# Designing a minibinder against an acylphosphatase

An arginine on a helix of the acylphosphatase from Candidatus Peregrinibacteria stood out at this binding site, offering a positive charge beside a patch of small, mostly nonpolar residues. That enzyme was the target for a 90-residue helical minibinder.

Target sequence: MPARSIHITGKVQNVCFRAAAQEKAKECGLCGWVRNTKQGGVEIYAEGDENALDALEQWCHSGPSAAKVERVTTKEAEQEGLSDFTIAY

Starting binder sequence: SVLSEMLKNFEEVMKENKNSGIDPRDAMLDLLDDIIDVLEEQGGSEKVKKALKMAQELFEQLKKMPSRGLPSKTVKYFMKKIKKIVKIVD

The predicted pose of the binder on its target:
């Protein structure tokens, strides 16, 4: 099963990015998690179908309406075998 | 203030059609977590300490609530509390 680590920078904290990403990932049928990073960005781990991962990654370039995304960086990740998509606090 | 801007961003996101389907419980937890981070970075003052304690308690209370299906009355209750927290340090 494919898996990706997606790192998002810009004005992406304090704009409900995590809740929006969780909803988008669930809509796409992906499992994984999303969290804020210490560097002021957002990190997503997602696993599932390649086309679903592409859709989530494409969405990350825009994010929720209050976000101003500057950069999205993606790399392959090791599968964790998750059953849901959650926000990590 | 930073917290007032965060609250404005939250309200904007929740109004937009492209964000339809966002669960209010998860969105409010997201907002409270962000508020807590900001208050921890500010530190120091009695106003900030009071606001931080209130935000942490509200976050834990909200986490116990079920995902999806929060009554609008419950959403309004939590939002009123969040706005009060912002006002303390504003």

Every structure here, and every gain, loss or lack of change in binding, was computed rather than measured.

In the starting design, the binder's second helix surrounded that arginine, Arg18, with salt bridges from Asp30, Asp33 and Asp34. Its first helix lay along the target's Asn14, Val15 and Cys16 and the loop from Pro64 to Ala66, while Phe59 on its third helix met the target's Tyr89. A script chose the replacements, and each variant was built on and compared with the best design so far, called the template.

1. M6S/V13F changed the binder's first helix, where Met6 had rested against the target's Asn14, and Val13 against its Cys16, Pro64 and Ala66. Predicted affinity increased, and this variant became the template. Ser6 stayed against Asn14 and added a hydrogen bond to it. Phe13 kept Cys16 and Pro64, left Ala66, and reached the target's Ala19 and Ala20. Among other shifts, the backbone of binder Gly21 gained a hydrogen bond to target Glu23. A broad ring plausibly covered the nonpolar patch better, and a hydroxyl suits an asparagine, but neither replacement could be credited alone.

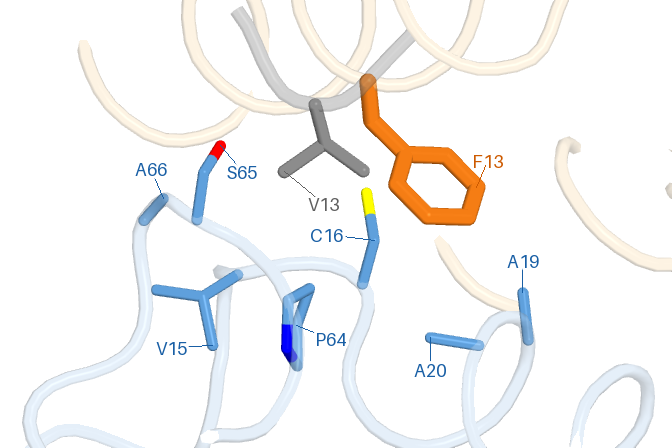
V13F beside target residues including Cys16, Ala19, Ala20 and Pro64, with the old side chain gray, the new one orange and the target's residues blue. Only one of the repeated predictions is pictured each time, with dashes for its possible hydrogen bonds; only those that persist from model to model count as bonds in the text.

2. G21K put a lysine in the binder loop after the first helix, at the glycine whose backbone bonded to target Glu23. Predicted affinity was essentially unchanged, and the template stayed. Lys21 lost the hydrogen bond and only grazed Glu23. Opposite charges placed near each other do not necessarily form a salt bridge.

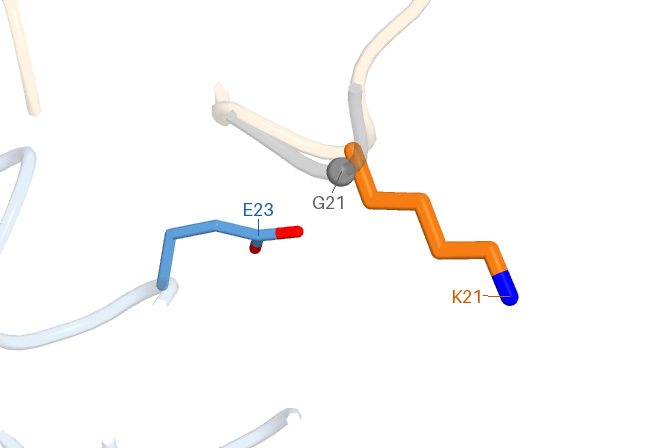
G21K beside the target's Glu23.

3. F13E/D26E replaced the binder's ring on the nonpolar patch and lengthened its Asp26, which had hydrogen-bonded from the second helix to target Gln22. The pair was predicted to impair binding severely and was dropped. Glu13 still touched the target's Cys16 and Pro64 and made hydrogen bonds to Ser65, but it lost Ala19 and Ala20. Glu26 leaned on Gln22 without bonding to it. Putting a charge on a nonpolar surface was probably costly, although the change at position 26 may have contributed.

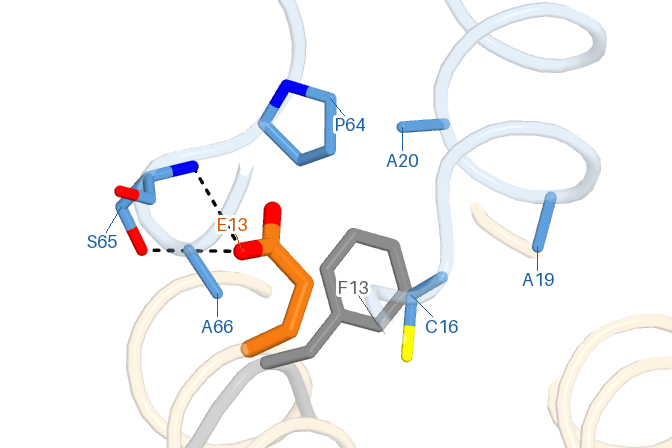
F13E with the target's Cys16, Ala19, Ala20, Pro64 and Ser65.

4. F13I/A27S exchanged the same ring for isoleucine and added a hydroxyl to binder Ala27, which lay at the fringe of target Ala19. Predicted affinity decreased sharply, so the template was kept. Ile13 touched the target's Val15, Cys16 and Ala66, giving up Ala19, Ala20 and Pro64, and the binder's loop lost its contacts with target Glu23. Ser27 remained marginal. This suggested that position 13 needed reach as well as nonpolar character, though the serine's share was unknown.

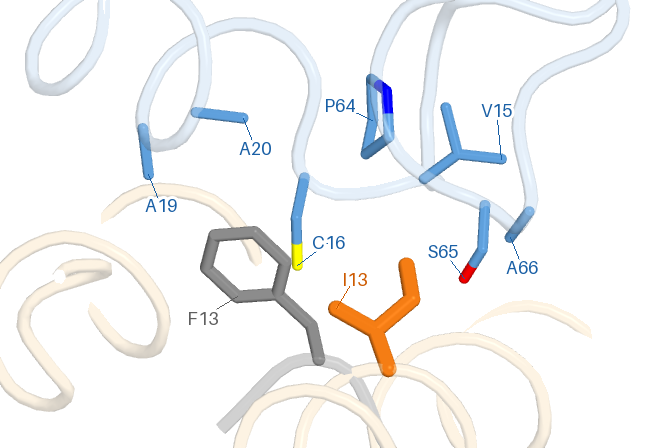
F13I with the target's Val15, Cys16, Ala19, Ala20, Pro64 and Ala66.

5. F13W/D30R enlarged the ring on the nonpolar patch and reversed the charge of binder Asp30, which had engaged the target's Arg18, Ala19 and Tyr89. This variant was predicted to diminish binding greatly and was discarded. The binder could not be placed reliably on the target, leaving no new contacts to interpret. Repulsion between binder Arg30 and target Arg18 was a reasonable suspect, as was the bulk of tryptophan.

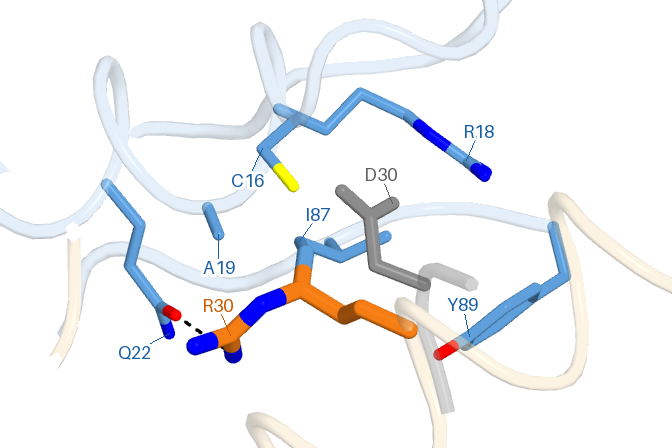
D30R with target residues including Arg18, Ala19 and Tyr89.

6. E5I/A27G altered binder Glu5, which formed a salt bridge from the first helix to target Lys11, and removed the methyl group of Ala27 near target Ala19. A large decrease in predicted affinity followed, and neither replacement was kept. Ile5 found no lasting partner, while Gly27 still skimmed Ala19. Hydrogen bonds from binder Gly21 to target Glu23 and from binder Asp34 to the target's Asn14 backbone also disappeared. Both the missing charge pair and glycine's tendency to loosen helices could have mattered.

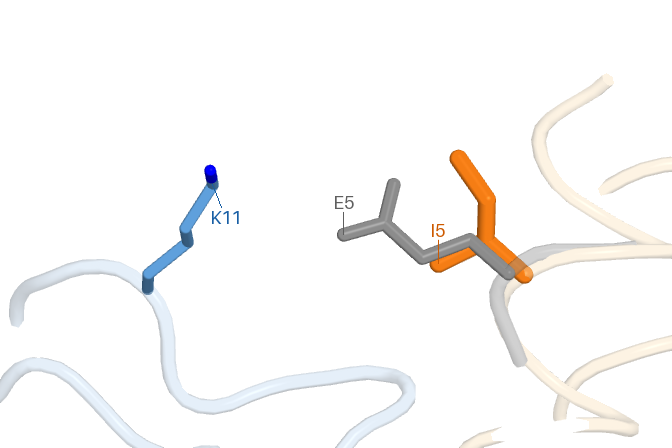
E5I beside the target's Lys11.

7. G21K/D34N combined the loop lysine near target Glu23 with a neutral amide in place of binder Asp34, which had bonded to the target's Arg18, Asn36 and Asn14 backbone. The combination was predicted to impair binding and was set aside. Asn34 hydrogen-bonded to Arg18 and Asn36, but the salt bridge and the backbone bond were gone, as was binder Ser6's bond to Asn14. Because G21K alone had been neutral, the lost carboxylate was the likelier cause.

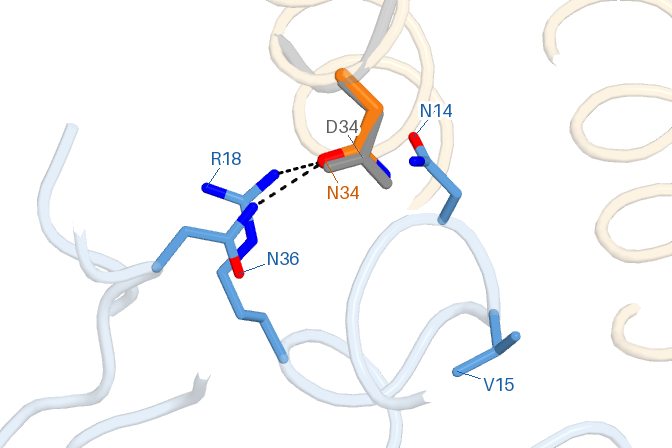
D34N with the target's Asn14, Val15, Arg18 and Asn36.

8. S6E placed a longer, charged side chain where the binder's serine had hydrogen-bonded to target Asn14. Predicted affinity decreased steeply, and the template retained Ser6. Glu6 touched Asn14 without that bond. Binder Asp34 also lost its bond to the Asn14 backbone, and binder Asn9 slipped off target Ala66. Glutamate apparently fitted this spot poorly enough to disturb its neighbours.

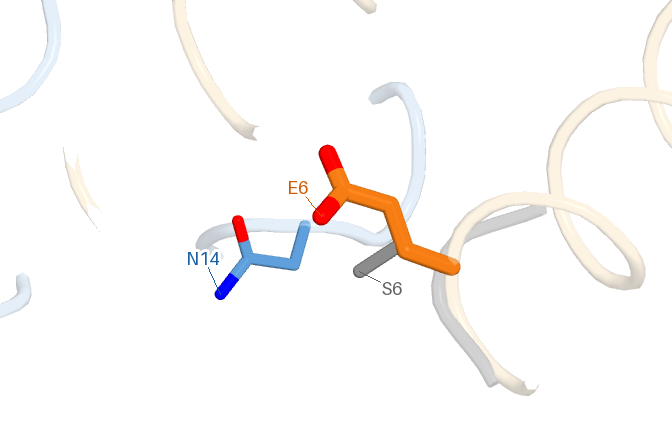
S6E beside the target's Asn14.

9. K8N replaced a lysine on the binder's first helix that had no consistent contact with the target. Predicted binding held about level, and the template was unchanged. Asn8 did not engage the target either, which probably explained why the exchange mattered so little.

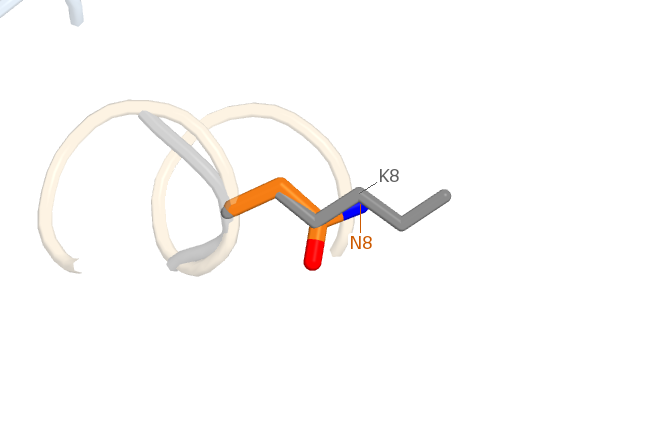
K8N on the binder, with no target residue near enough to be drawn.

10. D30E added a methylene group to binder Asp30, which had a salt bridge to target Arg18, a hydrogen bond to the target's Ala19 backbone, and bonds from its own backbone to Arg18 and Tyr89. The replacement was predicted to boost binding and was carried forward as the new template. Glu30 preserved those interactions, settled against target Cys16, and added hydrogen bonds to the backbone of target Phe17 and Arg18. The extra length seemed to bring the carboxylate onto the first turn of the target helix, where free backbone NH groups typically welcome a negative charge.

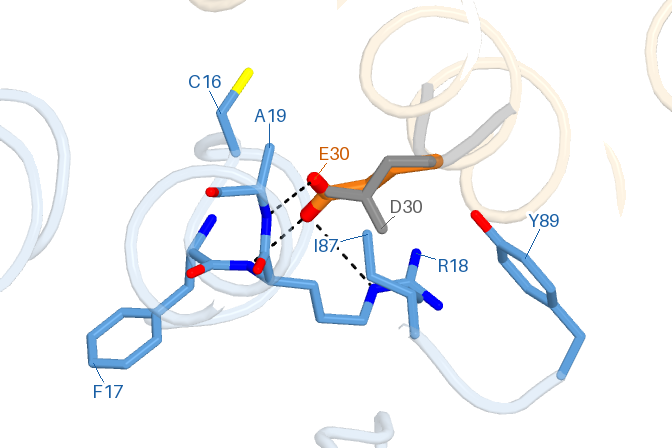
D30E with the target's Cys16, Phe17, Arg18, Ala19 and Tyr89.

11. S6R/E30D swapped the binder's serine at target Asn14 for arginine and shortened the glutamate that capped the target helix. Together they were predicted to diminish binding greatly, so the template stood. Arg6 touched Asn14 but made no hydrogen bond. Asp30 kept the salt bridge to target Arg18 while losing the bonds to the backbone of Phe17, Arg18 and Ala19. The binder's first helix also shed contacts at Asn9, Phe10 and Phe13. Undoing the previous gain likely explained part of the loss, and the bulky arginine may have added to it.

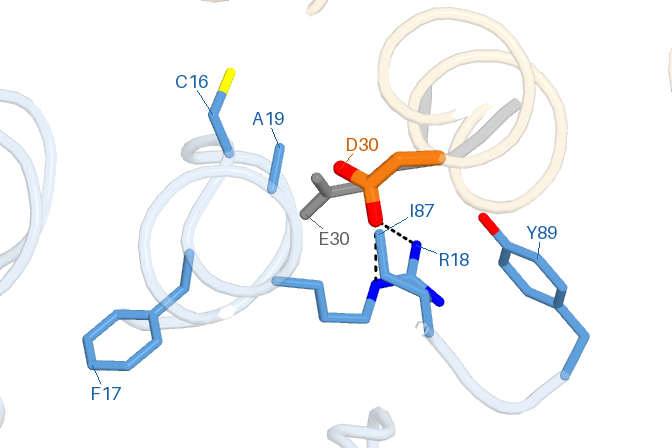
E30D with the target's Cys16, Phe17, Arg18, Ala19 and Ile87.

12. G21K returned on the Glu30 template, where the glycine's backbone still bonded to target Glu23. There was no appreciable change in predicted affinity, and glycine stayed. Lys21 again made only glancing contact with Glu23, suggesting that the backbone bond was worth little.

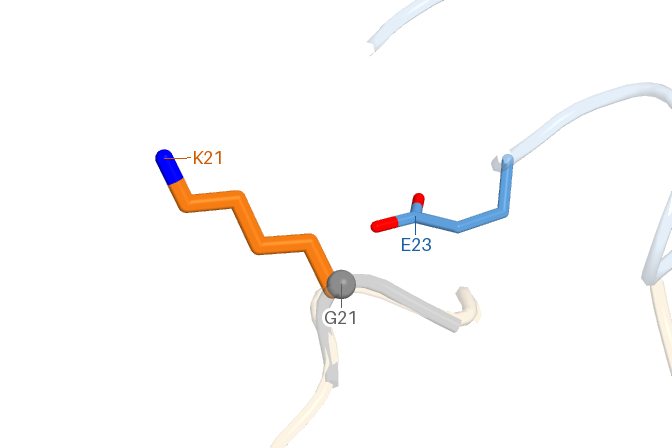
G21K and the target's Glu23.

13. A27M put a long nonpolar side chain on the binder's second helix, where alanine had hardly reached target Ala19. Predicted affinity decreased, and the variant was dropped. Met27 made no closer contact. Binder Ile22 gained a contact with Ala19, but binder Asp26 lost its hydrogen bond to target Gln22, and binder Asp34 its bond to the target's Asn14 backbone. The added bulk may have nudged the helix out of position.

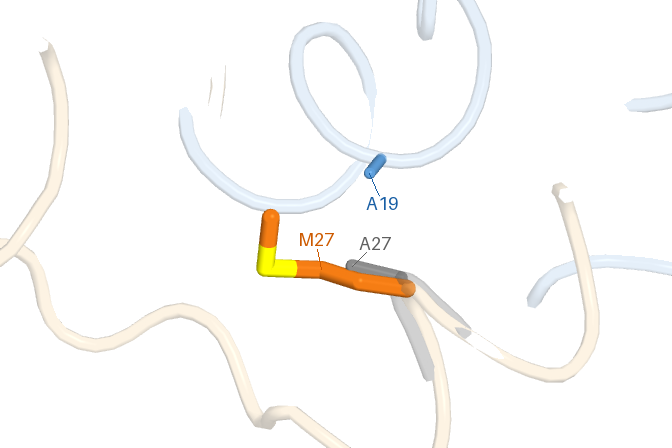
A27M beside the target's Ala19.

14. S6Y/E16Y introduced tyrosines into the binder's first helix, where Ser6 had hydrogen-bonded to target Asn14 and Glu16 to target Ser65. The variant was predicted to impair binding and was not adopted. Tyr6 maintained a hydrogen bond to Asn14, but Tyr16 had no stable contact, and binder Asp34 lost its bonds to the target's Asn36 and Asn14 backbone. Crowding at position 6, the lost Ser65 bond, or both could have been responsible.

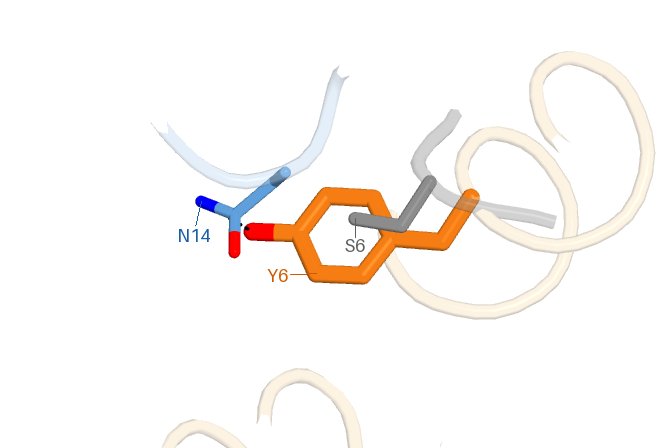
S6Y beside the target's Asn14.

15. D26R/F59H reversed the charge of binder Asp26, the partner of target Gln22, and put a more polar ring in place of binder Phe59, which lay against target Tyr89. Predicted affinity decreased by a wide margin, leaving the template in place. Arg26 sat close to the target's own Lys26, bringing positive charges together. His59 no longer held Tyr89, and binder Leu29 and Glu30 lost their contacts with it too, although binder Asp33 gained a hydrogen bond there. Repulsion and poorer packing around the tyrosine were both plausible causes.

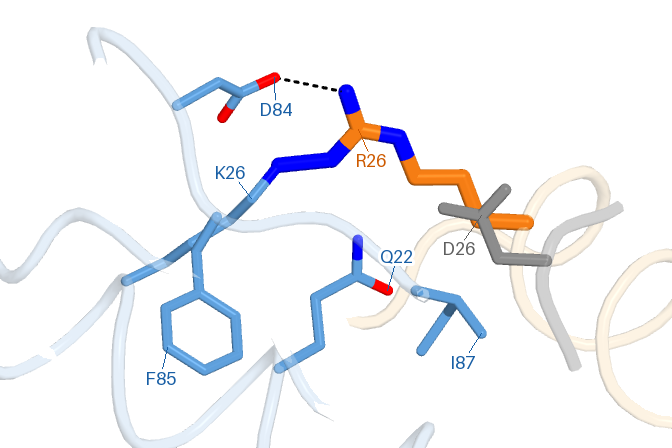
D26R with the target's Gln22, Lys26, Asp84, Phe85 and Ile87.

16. G21R placed arginine at the binder's loop glycine, whose backbone bonded to target Glu23. The effect on predicted binding was negligible, and the template stayed as it was. Like lysine, Arg21 merely brushed Glu23, consistent with a tolerant position at the edge of the interface.

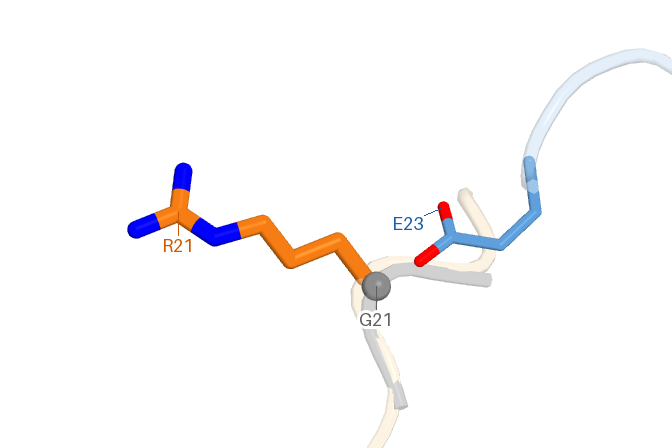
G21R beside the target's Glu23.

The best design overall was variant 10, carrying M6S/V13F/D30E. Its predicted affinity was far higher than that of the starting design, and its interface was modelled with confidence.

Final binder sequence: SVLSESLKNFEEFMKENKNSGIDPRDAMLELLDDIIDVLEEQGGSEKVKKALKMAQELFEQLKKMPSRGLPSKTVKYFMKKIKKIVKIVD

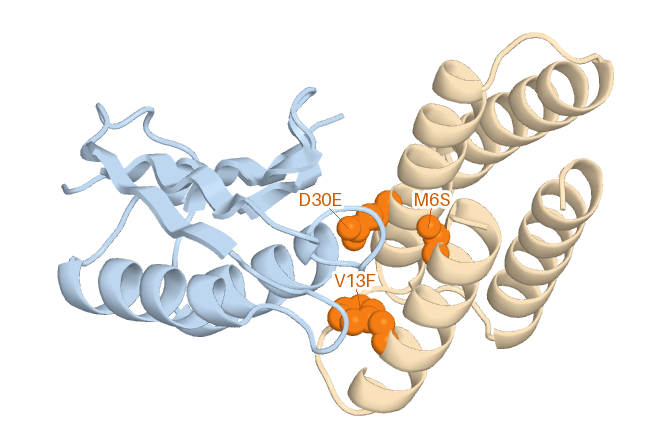
The whole final complex, with the target pale blue, the binder pale orange and the side chains changed by M6S/V13F/D30E as orange spheres.

Against this target, the predictions favored a binder with an acidic second helix around the target's Arg18. Binder position 30 did best as a glutamate, long enough to reach the backbone at the start of the target helix, and position 34 did better as an aspartate than as its neutral amide. On the binder's first helix, the favored combination was a phenylalanine at position 13, spanning the target's Cys16, Ala19, Ala20 and Pro64, and a small hydrogen-bonding serine at position 6 beside target Asn14. Binder Glu5, Glu16, Asp26 and Phe59 supplied supporting contacts to target Lys11, Ser65, Gln22 and Tyr89, respectively, though none was tested alone.

The predictions argued against long side chains at binder position 6 and added bulk at position 27. With less certainty, since those replacements came in pairs, they also disfavored a charged or smaller residue at 13 and positive charge at 26 or 30. Binder positions 8 and 21 tolerated the replacements tried but offered no predicted gain.